# A nanobody against a DUF2218 protein

The target is a DUF2218 domain-containing protein from Actinoalloteichus, possibly just one domain of it. The site spans the helical stretches H32–R36 and T79–H87, the strand and loop at F50–G53, and V37–A39.

Target sequence: MTELISDHGGHESRAFVPTHRAARYAKQLTNHFGHRVDAEWHEPVGTVRFGEGGVAVLTAEEGGLRMVATAPGSEGLATVERVVGDHLLKFATQDELRVEWVRTP

Starting nanobody sequence: EVQLVESGGGLVRAGGSLRLSCAASLRKLGSIPIIMGWFRQDPGKEREFVAAIDMSSGSTSYPDSVKGRFTISKDNARNAVYLQMNNLKPEDTAVYYCAVRAWVPDWGMDVGYWGQGTQVTVSS

A model of the two together, with the target as the first chain:
Amino acid sequence: MTELISDHGGHESRAFVPTHRAARYAKQLTNHFGHRVDAEWHEPVGTVRFGEGGVAVLTAEEGGLRMVATAPGSEGLATVERVVGDHLLKFATQDELRVEWVRTP
Amino acid sequence: EVQLVESGGGLVRAGGSLRLSCAASLRKLGSIPIIMGWFRQDPGKEREFVAAIDMSSGSTSYPDSVKGRFTISKDNARNAVYLQMNNLKPEDTAVYYCAVRAWVPDWGMDVGYWGQGTQVTVSS
């Protein structure tokens, strides 16, 4: 990628969730959100666009699920964090997953 | 995919009229409440609200700066909205963006999309 589009309002948060079911959850989340918004699953990555600049990228990695949320504003970012995190925990009733979002500068 | 396609922009003299159209592919948004509308943006400034219509009730909203000159209308069969702009003034010059917004209750989240924009230029 040779160009980044940012307007200073871009905010980003990251979470890594240890699990041996990362690909299963990433696909499940991507497909779920895809019922209402634009979402694409291209293993091992799901991309969910909530609109108004809110995006979640879900990557199945060895050892866990990497989640990257972005949005133009801090409140929009918090909403993406909440929606993605809550749904992961809802799907992962067999696992006691923890989602900790860390805002990046 | 949610896509918004604007058309109808162009160059017009002050006092003239233009009609903007925006067609939306809204299949994924389904039956949830949808508001569609228009915003405009001058270079270097924030987007300004221009008009909105509730696609279910038909209720409309306008700021004072365009009230009486601009009229938004809808066509639910085509998922389209139109902006009739009359008595155009040079200060109406801007890129006009179509927008859609929908509240998704089970996510507690507004989802919304913007079109690519269409240029309106009003010359004196």
């Amino acid at each position: 990628m040779t160009e980044l589009i940012s307007d200073h309002g871009g905010h980003e948060s990251r979470a890594f969730v240890p699990t041996h079911r990362a690909a299963r959850y990433a696909k499940q989340l991507t497909n779920h959100f895809g019922h209402r918004v634009d979402a694409e699953w291209h293993e091992p990555v799901g991309t969910v666009r909530f609109g108004e600049g809110g995006v979640a990228v879900l990557t199945a990695e060895e050892g866990g699920l990497r989640m990257v949320a972005t949005a133009p504003g801090s409140e929009g970012l918090a909403t993406v964090e909440r929606v993605v995190g809550d749904h992961l925990l809802k799907f992962a009733t067999q696992d006691e997953l923890r989602v900790e979002w860390v805002r990046t500068p | 995919e949610v896509q918004l396609v604007e058309s109808g922009g162009g160059l017009v003299r002050a006092g003239g009229s233009l009609r903007l159209s925006c067609a939306a592919s809204l299949r994924k948004l389904g039956s949830i409440p949808i508001i569609m509308g228009w915003f405009r943006q001058d270079p270097g400034k924030e987007r300004e609200f221009v008009a909105a219509i509730d696609m279910s009730s038909g209720s409309t909203s306008y700021p004072d700066s365009v009230k009486g000159r601009f009229t938004i209308s809808k066509d639910n069969a085509r998922n389209a909205v139109y902006l009739q702009m009359n008595n155009l003034k040079p200060e109406d010059t801007a890129v006009y963006y179509c927008a859609v917004r929908a509240w998704v209750p089970d996510w507690g989240m507004d989802v919304g999309y913007w079109g690519q924009g269409t240029q309106v230029t009003v010359s004196s």

Numbering is sequential along each chain, without an antibody scheme, and all mutations are in the binder. Every structure here is computed, and every statement about binding rests on prediction rather than measurement.

Initially, the binder's CDR3 loop places W107, M109 and V111 against a largely hydrophobic target surface around V37, F50 and V83. In CDR1, K28 hydrogen-bonds to the backbone of target G34 and V37.

## CDR3 and its polar contacts

The first variant combines G108H and G112L, and predicted binding worsens. H108 keeps the backbone hydrogen bond to target R82, but L112 loses the backbone pairing with target E52. The binder shifts, gaining hydrogen bonds to target R36 and H32 while K28 lets go of G34 and M109 leaves V83. The new bonds apparently do not compensate.

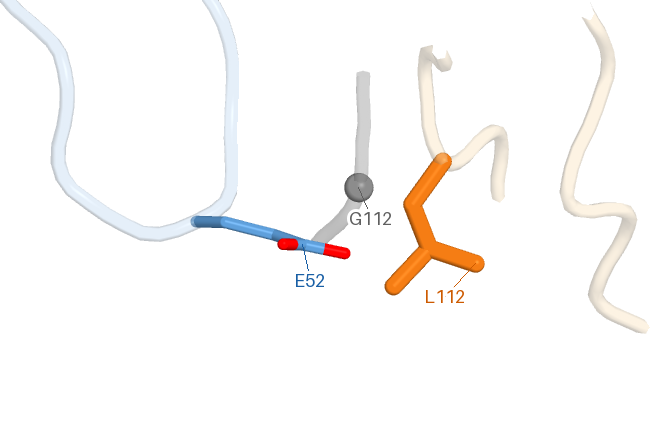
G112L beside target E52, with the old side chain gray, the new one orange and target residues blue. These views use one predicted model apiece and draw its polar contacts as dashes; the text goes by what most predictions agree on, which may be fewer bonds.

Relative to the best design so far, still the starting one, G112F with Y113F greatly weakens the predicted association. No reliable pose emerges. Phenylalanine adds bulk where G112 pairs with target E52, and at 113 it removes the hydroxyl from a tyrosine that hydrogen-bonds to the backbone of target R49. Their effects cannot be separated.

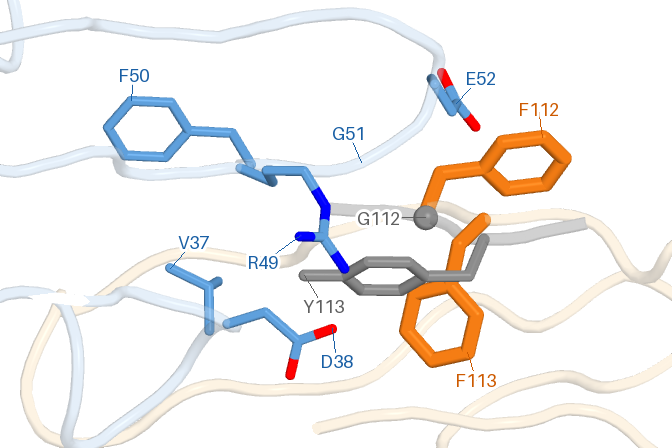
G112F and Y113F laid onto the earlier pose, near target R49, F50, G51 and E52.

The pair R101Y and G108N is predicted to be strongly affinity-reducing. Tyrosine cannot reproduce R101's salt bridge with target E52, while asparagine replaces a flexible glycine beside target R82. The placement becomes uncertain, so either explanation is tentative.

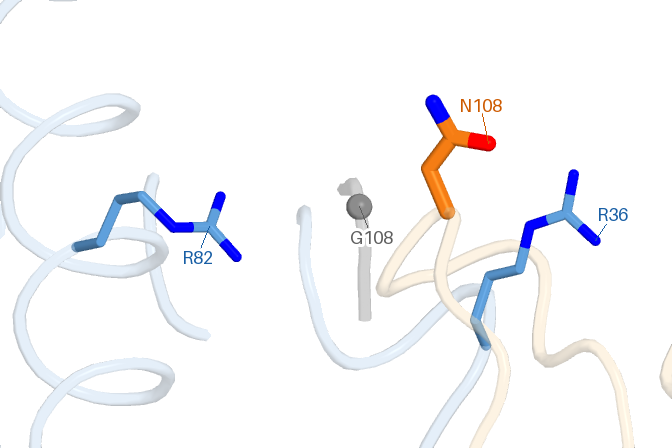
G108N laid onto the earlier pose, with target R36 and R82.

## CDR1 and the surface around target R36

With K28I, I32L, R101P and D106E, predicted binding worsens sharply and the model settles on no clear complex. Isoleucine lacks the amino group that lets K28 bond to target backbone carbonyls, and proline removes R101's charge while constraining CDR3. These seem likelier causes than the conservative changes at 32 and 106, which only graze target R36.

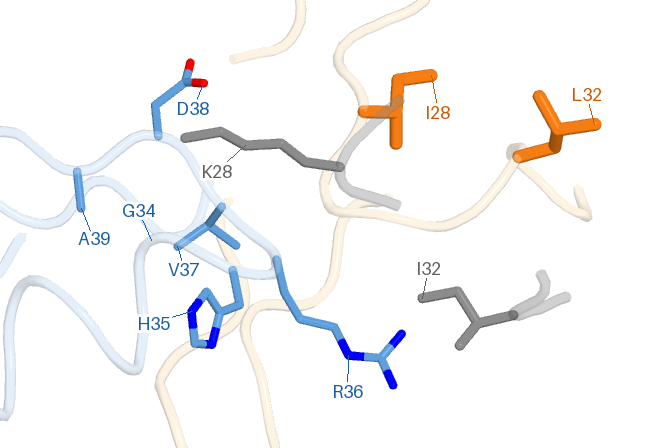
K28I and I32L laid onto the earlier pose, along target G34 to A39.

Together, G30R and V104I strengthen the predicted association. R30 brushes target R36, where glycine made no lasting contact, and the larger I104 lightly reaches V37 as well as R36. Binder I32 now rests against R36, although V111 leaves V37 and Y113 loses its bond to R49. A snugger fit around R36 may explain the gain. Both mutations are carried forward in the new best design so far.

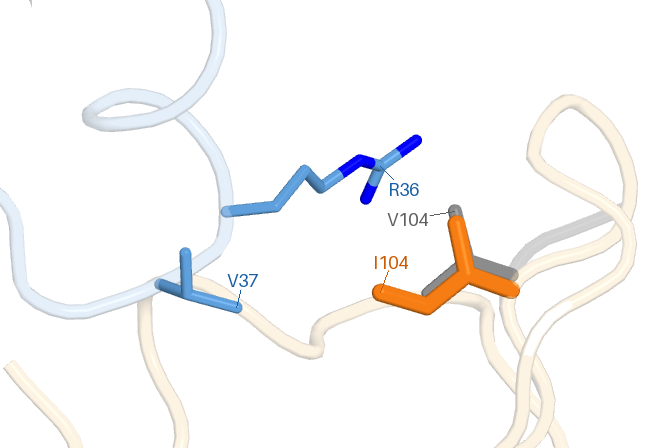
V104I beside target R36 and V37.

## The hydrophobic patch and its rim

The variant bearing M109S and Y113F is classed as strongly affinity-reducing in the prediction, with no trustworthy pose. M109 lies against target F50, G53, T79 and V83, a surface that small, polar serine would probably leave uncovered. The change to Y113, which rests on target G51, may also contribute.

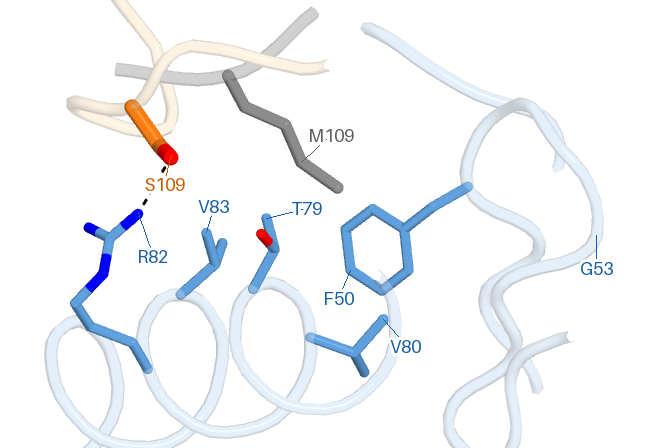
M109S with target F50, G53, T79, V80, R82 and V83.

For I32V, I104K, G108D and Y113F, modelled binding is much worse. The mutations shorten the residue against target R36, put a positive charge near that arginine, add an acid beside target R82 and remove Y113's hydroxyl. Charge repulsion at 104 is plausible, but without a dependable structure it remains an inference.

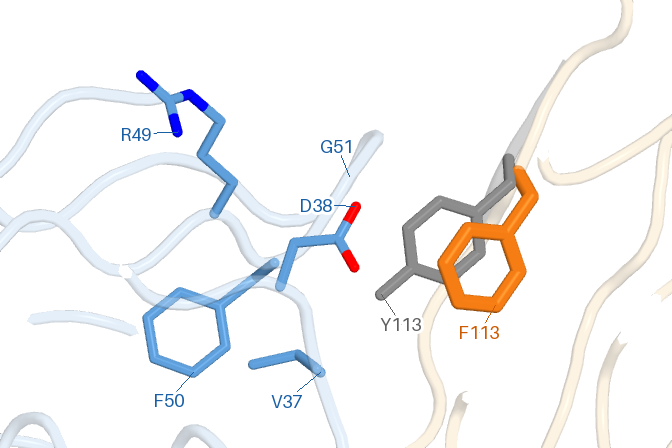
Y113F laid onto the earlier pose, near target V37, R49, F50 and G51.

Compared with the best design so far, R30S, S57D, W107L and M109L greatly weaken the predicted association and leave the pose unresolved. Position 30 is peripheral, and 57 in CDR2 has no regular contact. W107, however, spans target F33, R36, V37, F50, V83 and H87. Leucine probably cannot cover that area, and the branched replacement for M109 may fit differently too.

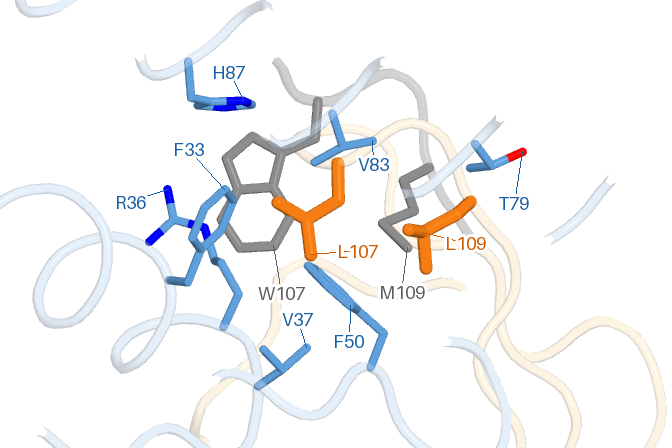
W107L and M109L among target F33, R36, V37, F50, T79, V83 and H87.

R30D with I32E is strongly affinity-reducing by prediction. Acids might seem to suit target R36, yet D30 only skims it and E32 loses the contact that isoleucine made. The binder moves: D106 forms a salt bridge with R36, and L29 and I104 lean on it, but K28 loses its bond to target G34 and its packing on H35 and R36. The salt bridge seems a poor exchange for the original fit.

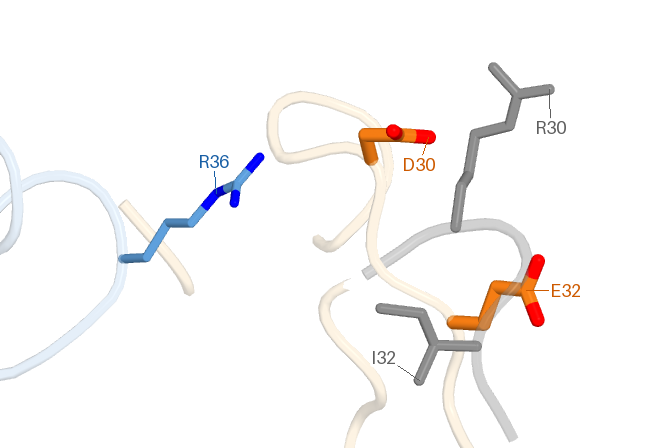
R30D and I32E beside target R36, with the old binder laid onto the new pose.

When I32A accompanies M109L, predicted binding falls steeply and no convincing arrangement is found. Alanine is probably too short to reach target R36 as I32 does. Leucine stays hydrophobic but may follow the surface between target F50 and V83 less well than flexible methionine.

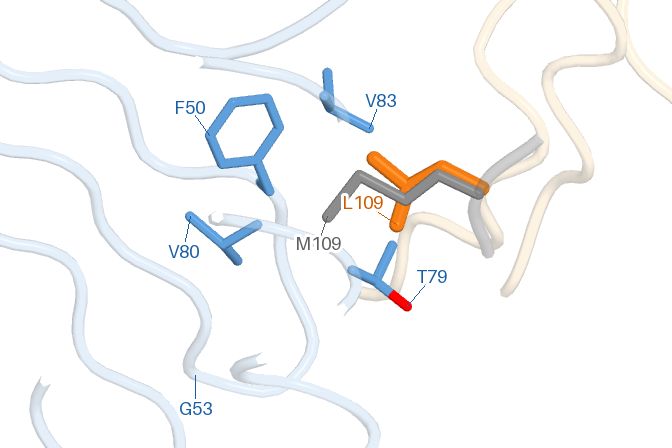
M109L with target F50, G53, T79, V80 and V83.

## The edges at target E52 and R36

Against the best design so far, R30E, I32V, I104R and G112D greatly weaken the computed association. R104 would bring positive charge toward target R36, and D112 negative charge toward target E52, while the CDR1 changes alter other neighbors of R36. Repulsion is a reasonable guess, though the model cannot place this variant with confidence.

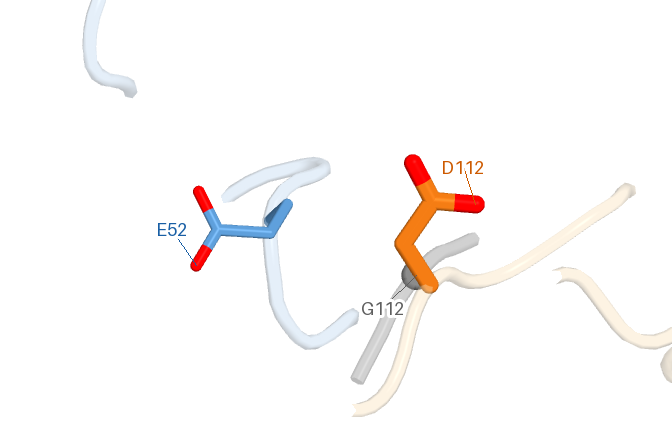
G112D laid onto the earlier pose, beside target E52.

The combination of L29R and G112L is predicted to be strongly affinity-reducing. R29 loses leucine's light touch on target R36, and L112 trades the backbone bond with target E52 for packing on target L4. In the shifted pose, binder F39 also meets L4 and R101 bonds to target E3 and E52, but K28 loses its hold on G34, H35 and R36. Both variants with L112 thus move away from the same hydrogen bonds.

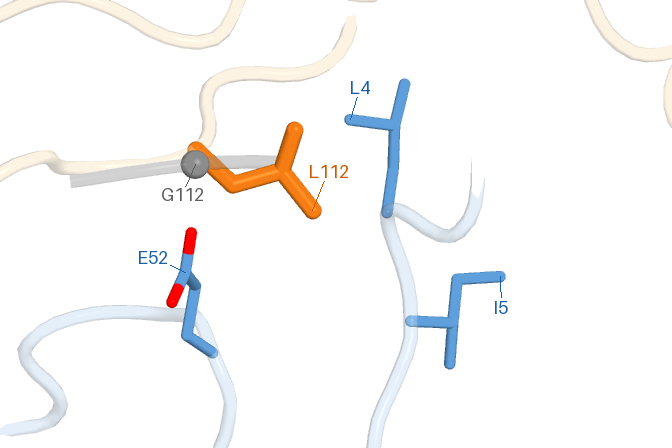
G112L with target L4, I5 and E52.

With R30G, I35T, G108L and G112Y, predicted binding improves. Neither G30 nor T35 makes sustained contact. L108 and Y112 preserve the backbone bonds to target R82 and E52, so neither position requires glycine. K28 comes off target H35, M109 off G53, and W114 loses a hydrogen bond to E52. These contacts do not explain the gain, although replacing two glycines may stiffen CDR3 usefully. This becomes the best design so far, retaining I104 and restoring the original G30.

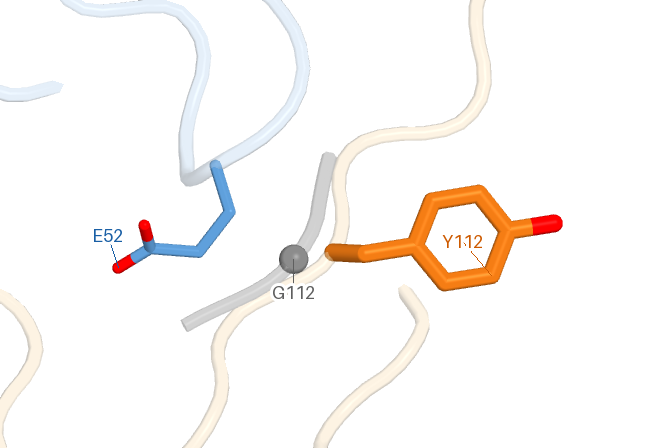
G112Y beside target E52.

## The aromatic residues of CDR3 and their neighbors

Relative to that design, L29Q, I104F, L108G and Y113F greatly weaken the predicted association, yielding no credible pose. Q29 is more polar and F104 bulkier beside target R36, while G108 restores flexibility near target R82. Every variant containing Y113F has fared badly, but always with other mutations, so the hydroxyl's importance is unproven.

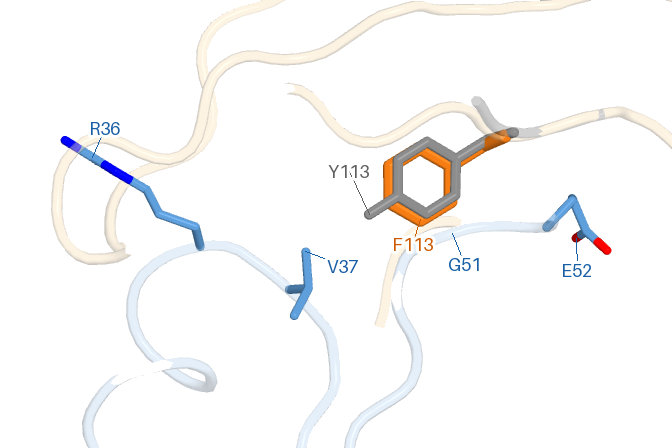
Y113F laid onto the earlier pose, with target R36, V37, G51 and E52.

The set K28Y, W107N, L108R and Y113N is computed to be strongly affinity-reducing, and its position on the target is undetermined. It removes the lysine that bonds to target G34 and V37, swaps the rings on the hydrophobic patch and target G51 for small amides, and sets an arginine near target R82. Any of these could be costly.

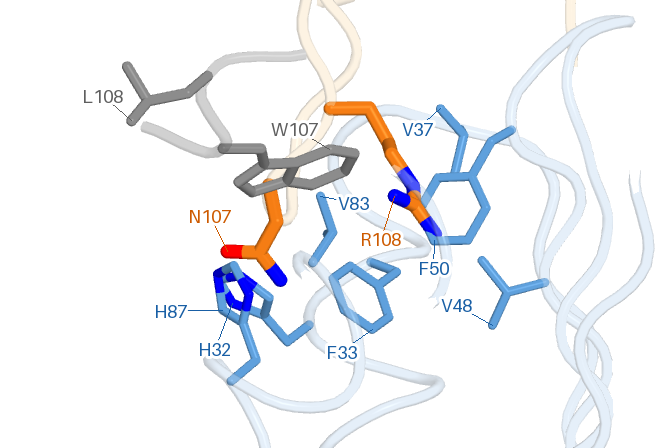
W107N and L108R laid onto the earlier pose, near target F33, V37, F50, V83 and H87.

For L29F, D106Y, L108H and Y113M, expected binding drops sharply. Larger rings replace residues that lightly touch target R36 and H87, histidine replaces leucine by target R82, and methionine replaces the flat ring on target G51. Crowding or lost packing is possible, but the model offers no firm structure to distinguish them.

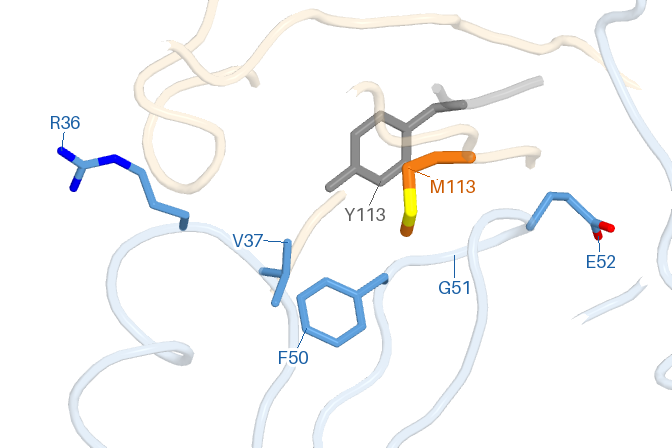
Y113M with target R36, V37, F50, G51 and E52.

Measured against the best design so far only in the model, I34L, S57D, W107L and L108G weaken the association. Positions 34 and 57 stay out of regular contact, and G108 keeps the backbone bond to target R82. L107 retains target F33 and R36 but loses V37, F50, V83, H87 and its own bond to R82. Binder I32 leaves R36, while binder T35 and F49 pick up contacts at the target's N-terminus. The reduced coverage at 107 is the likeliest cause.

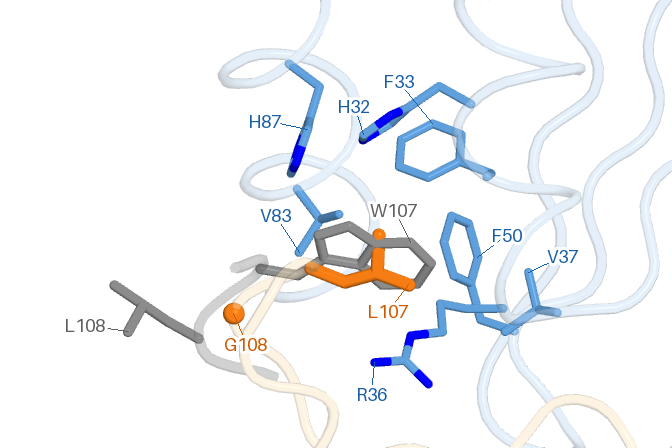
W107L and L108G near target H32, F33, R36, V37, F50, V83 and H87.

## The resulting complex

The best design overall carries I35T, V104I, G108L and G112Y. Its predicted binding is far better than that of the start, with moderate confidence in the interface.

Final nanobody sequence: EVQLVESGGGLVRAGGSLRLSCAASLRKLGSIPITMGWFRQDPGKEREFVAAIDMSSGSTSYPDSVKGRFTISKDNARNAVYLQMNNLKPEDTAVYYCAVRAWIPDWLMDVYYWGQGTQVTVSS

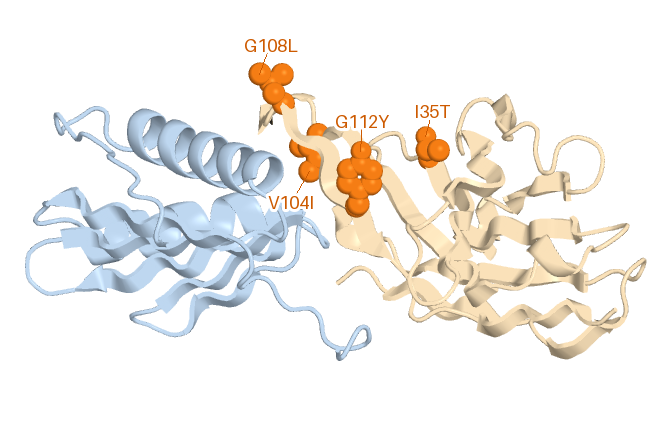
The whole final complex, with the target pale blue, the binder pale orange and side chains that differ from the start as orange spheres.

## What the target asks of a binder

The predictions favor a broad aromatic side chain, W107, across target F33, V37, F50, V83 and H87. Beside it they favor flexible, hydrophobic M109 against F50, T79 and V83, with V111 also on F50. In CDR1, K28 supplies a long hydrogen-bond donor for the backbone of target G34 and V37, while hydrophobic I32 rests on R36 and I104 sits close by.

Binder positions 107 and 108 hold target R82 through their backbones, and 112 pairs with the backbone of target E52. The favored combination has leucine at 108 and tyrosine at 112, followed by Y113 on target G51 and W114 against E52.

The predictions discourage shrinking W107, replacing K28, M109 or Y113, and introducing leucine at 112 or charges at 32, 104, 108 or 112. Because every variant combines mutations, these preferences are inferences. Overall, the models favor preserving the hydrophobic center and its flanking hydrogen bonds over gaining new contacts through a shift in pose.